# Reshaping a minibinder for a bacterial thioesterase

The starting design was a 64-residue minibinder, modelled with its third strand paired to a strand of a bacterial thioesterase and its first helix against a target helix.

Target sequence: MARIKIELPQEFDFSTEIPLRISDINYGGHLGHDSVVSLTHEARVRFLREYGYSELNIEGSALIVSDLVVVYRSEAFYGETVKIDIAVCDFNKYGCDLVYRITDKETQREIARVKTGIVFFDYATKKVVNVPEKFKSLFASKDEYKITIV

Starting binder: MITLEETKDYLMLTIEEPDFTPEELFKIINDFYELAKEKGFNVSEMALIYNPHVLILEVYRPKN

In silico complex, binder last:
């Protein structure tokens, strides 16, 4: 019985494809646990750039990752290309979740599910701030997304 | 506080109030992975929670 579960939304807001490099592979011959998180970070940056944003500037505010959940599903290997789908979910006053599905492009084998908690921050005032309304308006509600932690 | 709980169904490491560099974090994750592998858990399906309050790592035995 799985104690930690990420239930994905029906729709994703962004997708990108990243060929695995030898530097992504650990000494045991498969995608490193840290590499999964690094690939998630790359995908997040690509996603933000699609909208003219960066992690330091989303409608004038910065993005801070406040937490991380990873559910590993299968191993991945050199020579594979991963597809990373991103959905913006669960807005609250100060942030949201970014939810990632990592699959093998060729086979559709699920490699991992990831969630990063996001908080909006103003480095000049050193305060957490409200989610920028323009950012929030870009994304539809994702009713079927949830995280179960027993 | 650090606890390692093993049952017939799962192996779980819990670290309260974690204070790790990224390098330290992934060393802990990899050490747990290798321990779980030695004990016969399904390491391909590991789960990780990490926030300022807790690090949780868990693996499960394959169901029949």
């Amino acid at each position: 019985m799985a104690r930690i579960k990420i239930e994905l939304p029906q729709e994703f807001d962004f997708s990108t494809e990243i060929p695995l490099r030898i530097s992504d592979i650990n000494y045991g011959g498969h995608l490193g646990h840290d590499s999964v998180v690094s690939l998630t970070h790359e995908a997040r940056v690509r996603f933000l750039r699609e909208y003219g944003y960066s992690e330091l500037n989303i409608e004038g505010s910065a993005l801070i990752v406040s937490d991380l959940v990873v559910v590993y599903r299968s191993e991945a290997f050199y020579g594979e290309t991963v597809k990373i789908d991103i959905a913006v979910c669960d807005f609250n006053k100060y942030g949201c979740d970014l939810v990632y599905r990592i699959t093998d492009k060729e086979t559709q084998r699920e490699i991992a599910r990831v969630k990063t908690g996001i908080v909006f921050f103003d480095y000049a005032t050193k305060k957490v701030v409200n989610v920028p309304e323009k950012f929030k308006s870009l994304f539809a509600s994702k009713d079927e997304y949830k995280i179960t932690i027993v | 506080m650090i606890t390692l709980e093993e049952t017939k169904d799962y192996l779980m490491l819990t670290i309260e109030e974690p204070d790790f560099t990224p390098e330290e974090l992934f060393k802990i994750i990899n050490d747990f992975y290798e321990l779980a592998k030695e004990k016969g858990f399904n390491v391909s399906e590991m789960a990780l929670i990490y926030n300022p309050h807790v690090l949780i790592l868990e693996v499960y035995r394959p169901k029949n």

Binder Met46, Leu48 and Tyr50 formed backbone hydrogen bonds with target Tyr72, Val70 and Leu68, respectively. Binder Phe26, Ile29, Asn30 and Tyr33 gathered around target His33, while the binder's fourth strand met the target's N-terminus.

All structures and outcomes here were computed, and none was measured. Each trial made one substitution in the baseline, the best design up to that point.

## 1. Position 26, first helix

Leucine in place of Phe26 brought a large predicted loss. The phenyl ring had rested on target His33, Asp34 and Val37, and the variant could not be placed reliably. Leucine is also hydrophobic, so the ring's breadth probably mattered.

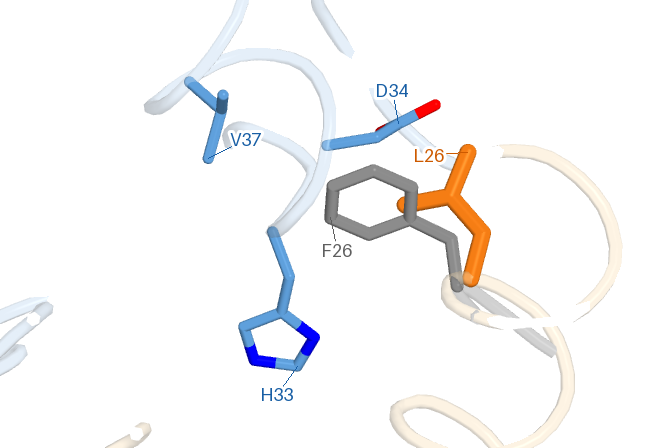
Leucine in place of Phe26, laid onto the earlier design's pose near target His33, Asp34 and Val37, with the old side chain gray, the new one orange and target residues blue. Throughout, dashed lines are the polar contacts of just the one model drawn; only those that persist from model to model count as bonds in the text.

## 2. Position 33, first helix

Aspartate in place of Tyr33 ranked higher and became the baseline. Tyrosine had touched target His33 and hydrogen-bonded to target Glu75. Aspartate kept the histidine contact, and binder Ser44 took over bonding to Glu75, although some contacts with the target's N-terminus were lost. A short acidic side chain may fit better beside the histidine.

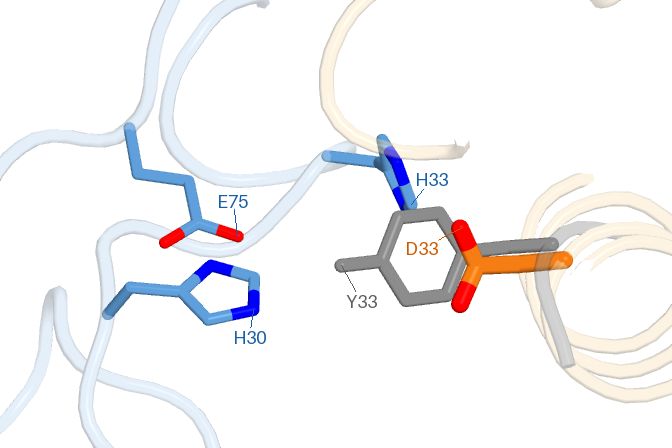
Aspartate in place of Tyr33, with target His30, His33 and Glu75.

## 3. Position 58, fourth strand

Alanine in place of Glu58 scored level with the baseline and was not kept. Glutamate had leaned on target Arg3, whereas alanine made no lasting contact. Binder Tyr60 reached Arg3 instead and binder Tyr10 met target Met1, perhaps compensating.

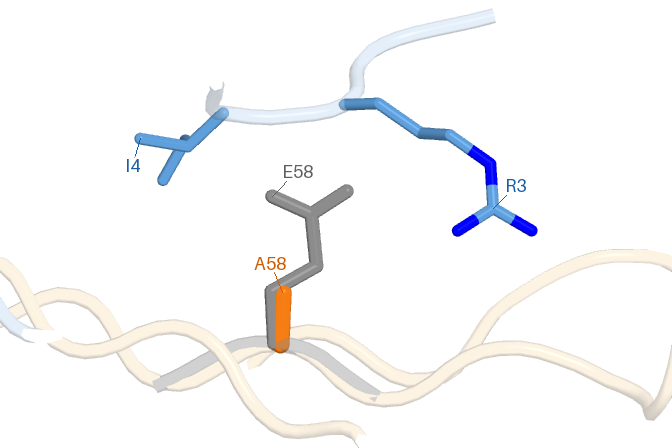
Alanine in place of Glu58, with target Arg3 and Ile4.

## 4. Position 48, third strand

With isoleucine in place of Leu48, the design ranked lower. The backbone bond to target Val70 survived, but side-chain packing moved from target Leu68 and Val70 to Tyr72. Branching nearer the backbone apparently suited this patch less well, and leucine stayed.

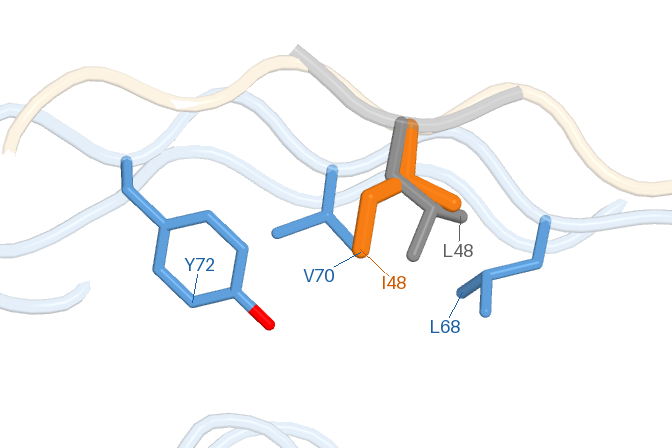
Isoleucine in place of Leu48, with target Leu68, Val70 and Tyr72.

## 5. Position 44, loop before the third strand

Proline in place of Ser44 left the ranking essentially unchanged, so serine was retained. Proline has no hydrogen-bond donor and simply lay against target Glu75, suggesting that serine's bond to that residue was dispensable.

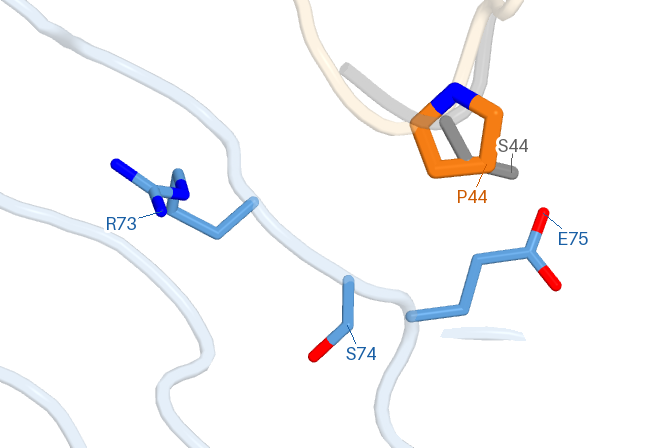
Proline in place of Ser44, with target Arg73, Ser74 and Glu75.

## 6. Position 46, third strand

Tyrosine in place of Met46 scored far below the baseline. It preserved methionine's packing against target His33 and Tyr72 and the backbone bond to Tyr72, and added a hydrogen bond to His33. However, binder Phe26 and Ile29 both lost that histidine. The rigid ring may have crowded a junction that flexible methionine could fit.

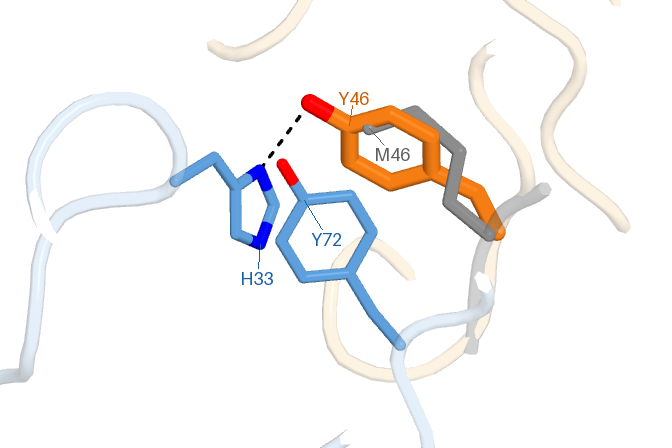
Tyrosine in place of Met46, with target His33 and Tyr72.

## 7. Position 12, second strand

Glutamate in place of Met12 produced neither a predicted gain nor a loss, and was set aside. Methionine had only grazed target Arg3, while glutamate formed a salt bridge with it. Charge pairs at an interface's edge often add little, since water competes for both partners.

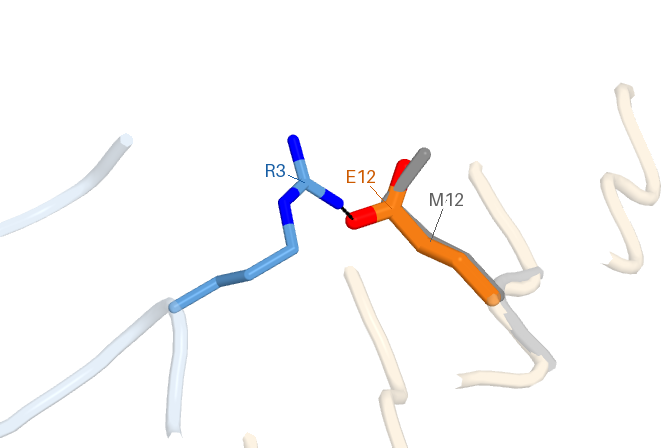
Glutamate in place of Met12, with target Arg3.

## 8. Position 33, first helix

Arginine in place of Asp33 was a predicted loss. It still touched target His33, and added a hydrogen bond to target His30 and a salt bridge to target Glu75. These contacts did not explain the result. Aspartate stayed, having outranked both longer residues, possibly because of its compactness or charge.

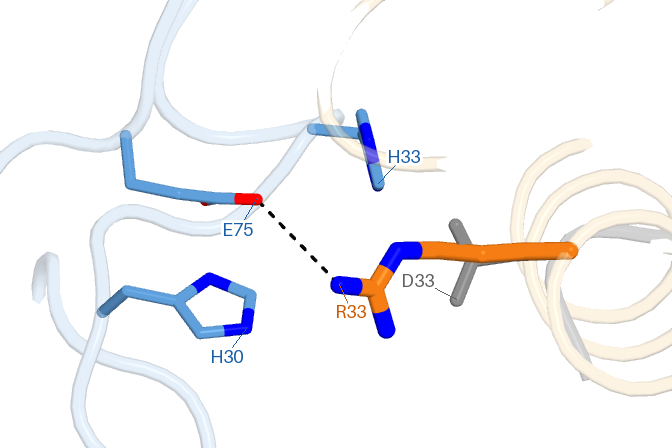
Arginine in place of Asp33, with target His30, His33 and Glu75.

## 9. Position 56, fourth strand

Glutamate in place of Ile56 ranked below the baseline. Both residues merely brushed target Ile4. Farther away, binder Phe26 lost target His33 and the backbone of binder Val43 bonded to it. The cause was unclear, though glutamate generally favors a strand less than isoleucine does.

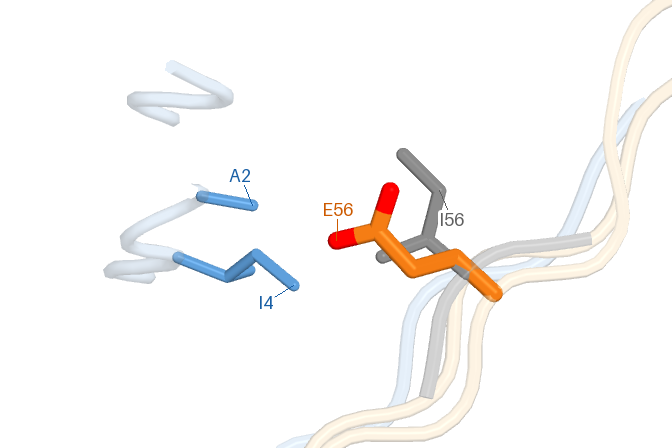
Glutamate in place of Ile56, with target Ala2 and Ile4.

## 10. Position 46, third strand

A large predicted loss followed from isoleucine in place of Met46. Methionine had spanned target His33 and Tyr72, but the variant had no dependable docked arrangement. Together with the tyrosine result, this suggested a need for a slender, unbranched side chain.

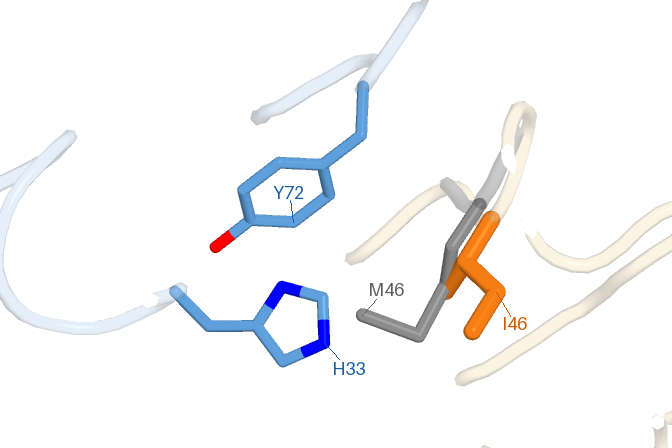
Isoleucine in place of Met46, with target His33 and Tyr72.

## 11. Position 47, third strand

Tryptophan in place of Ala47 ranked far lower. It kept alanine's contact with target Ile4, hydrogen-bonded to that residue's backbone and reached target Val71. Meanwhile, binder Ile49 lost target Val69 and Ile149, and binder Phe26 lost target His33. The bulky indole probably disturbed the seating of its neighbors.

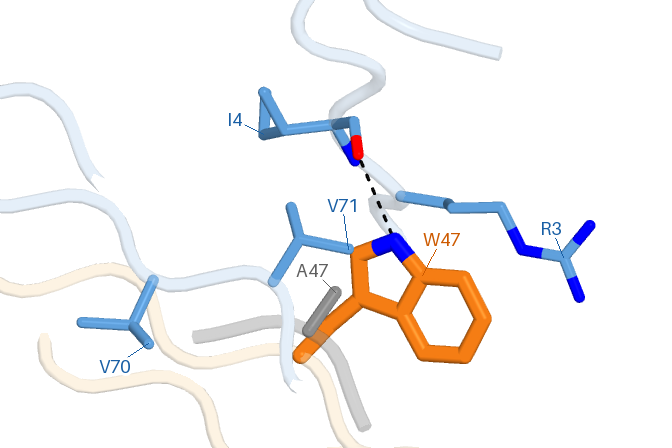
Tryptophan in place of Ala47, with target Arg3, Ile4, Val70 and Val71.

## 12. Position 47, third strand

Valine in place of Ala47 scored above the baseline and was carried forward. Where alanine had packed against target Ile4, valine only skimmed target Val70. New hydrogen bonds joined binder Asn30 to target Asp34, and binder Asp33 and the Val43 backbone to target His33, while binder Phe26, Leu48 and Ile49 each lost a contact.

The His33 bonds had also appeared with tryptophan, so they could not alone explain the gain. Valine may have steadied the strand without tryptophan's bulk.

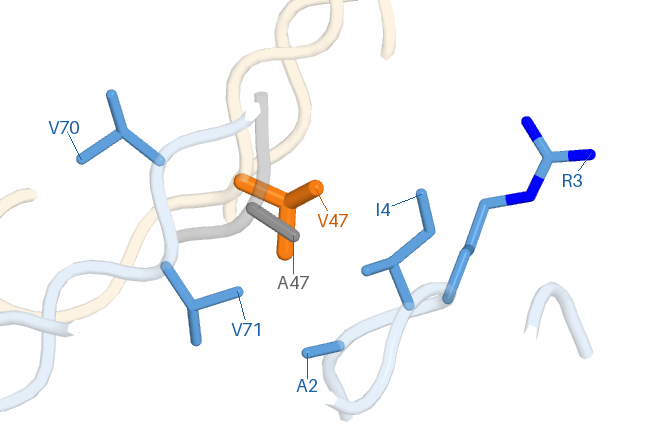
Valine in place of Ala47, with target Ala2, Arg3, Ile4, Val70 and Val71.

## 13. Position 34, first helix

Arginine in place of Glu34 gave a predicted gain and set a new baseline. Glutamate had made no persistent target contact, but arginine lay against Tyr27 in a target loop. Binder Asp33 also gained packing and a hydrogen bond with Tyr27, plus packing with target His33. Arginine's flat, charged tip suits aromatic rings, and probably helped extend the interface onto this loop.

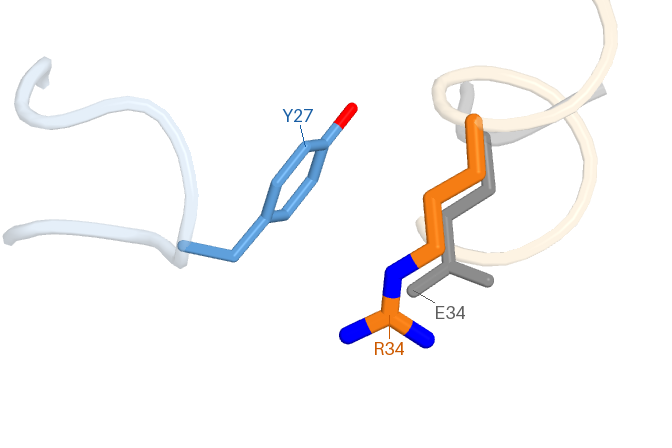
Arginine in place of Glu34, with target Tyr27.

## 14. Position 60, fourth strand

With glutamate in place of Tyr60, the design ranked about the same, and tyrosine stayed. The hydrogen bond to the backbone of target Ala2 disappeared, as did packing of binder Ile56 and Glu58 against Ala2. These contacts with the target's N-terminus apparently contributed little.

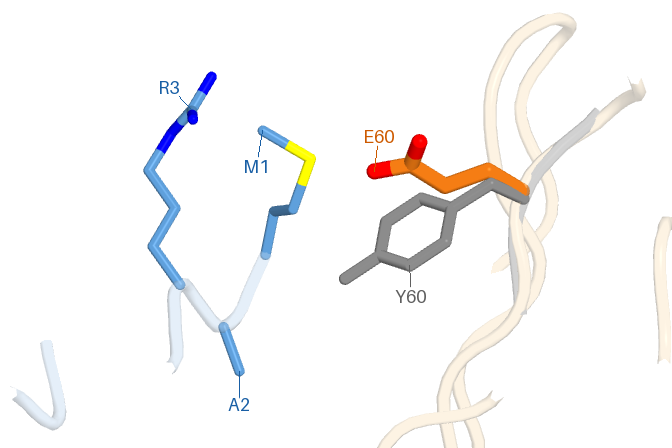
Glutamate in place of Tyr60, with target Met1, Ala2 and Arg3.

## 15. Position 37, first helix

Arginine in place of Lys37 scored on a par with the baseline and was not adopted. Lysine had lightly touched target Tyr27 and Gly28. Arginine packed against Tyr27 and hydrogen-bonded to it, but binder Asp33 lost its packing there, so the changes may have cancelled.

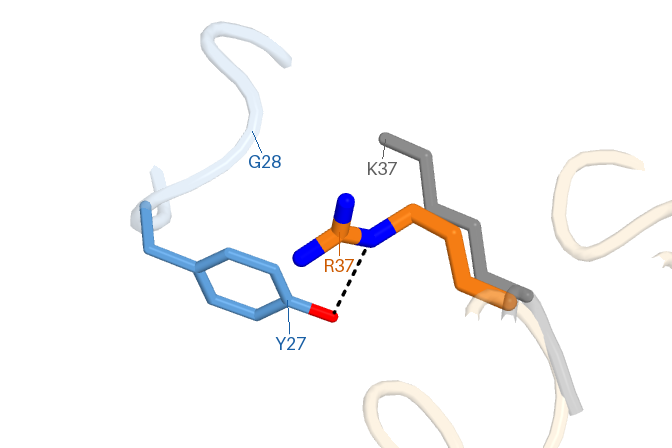
Arginine in place of Lys37, with target Tyr27 and Gly28.

## 16. Position 58, fourth strand

Isoleucine in place of Glu58 ranked lower and was dropped. Glutamate had touched target Met1 and Ala2 and bonded to the Ala2 backbone. Isoleucine kept only Met1, and binder Ile56 also lost Ala2. Since alanine had been tolerated on an earlier baseline, isoleucine's hydrophobic bulk may have mattered more than the missing bond.

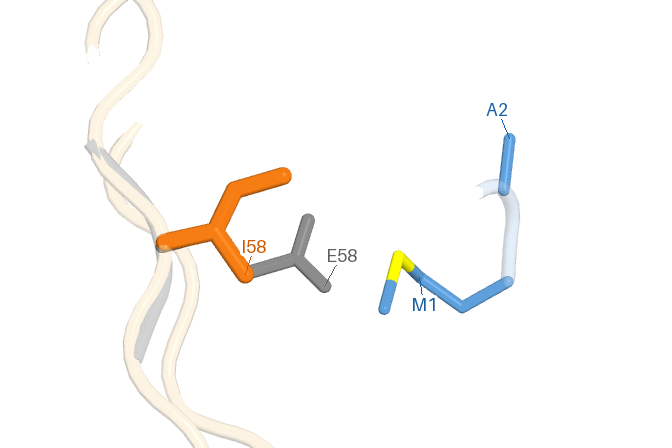
Isoleucine in place of Glu58, with target Met1 and Ala2.

## The final design and what the target favored

The best design carried aspartate in place of Tyr33, arginine in place of Glu34 and valine in place of Ala47. It ranked far higher than the start, with a confidently predicted interface.

Final binder: MITLEETKDYLMLTIEEPDFTPEELFKIINDFDRLAKEKGFNVSEMVLIYNPHVLILEVYRPKN

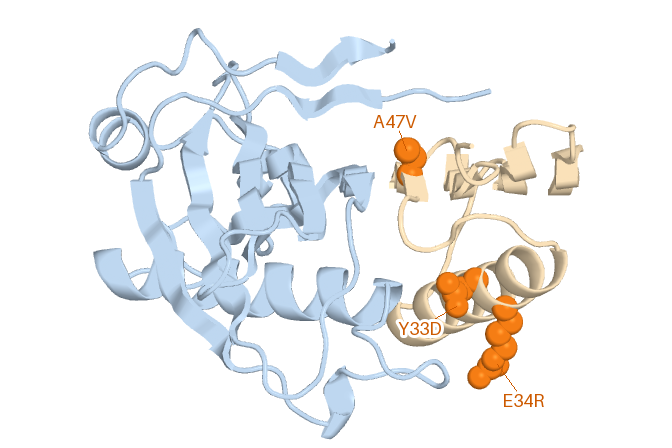
The whole final complex, with the target pale blue, the binder pale orange and side chains that differ from the start as orange spheres.

The predictions favored a binder strand paired with target Leu68, Val70 and Tyr72. Along it, they preferred flexible methionine at 46 between target His33 and Tyr72, compact valine at 47 near target Ile4, and leucine at 48 against target Leu68. On the binder's helix, they favored phenylalanine at 26 over target Asp34 and Val37, short acidic aspartate at 33 beside target His33 and Tyr27, and arginine at 34 against Tyr27.

They disfavored leucine at binder position 26, arginine at 33, tyrosine or isoleucine at 46, tryptophan at 47, isoleucine at 48 or 58, and glutamate at 56. Positions 12, 37, 44 and 60 each tolerated the one alternative tried. Extra hydrogen bonds or salt bridges did not guarantee a predicted gain, and the largest losses came from side chains that appeared to misfit the central helix and strand contacts.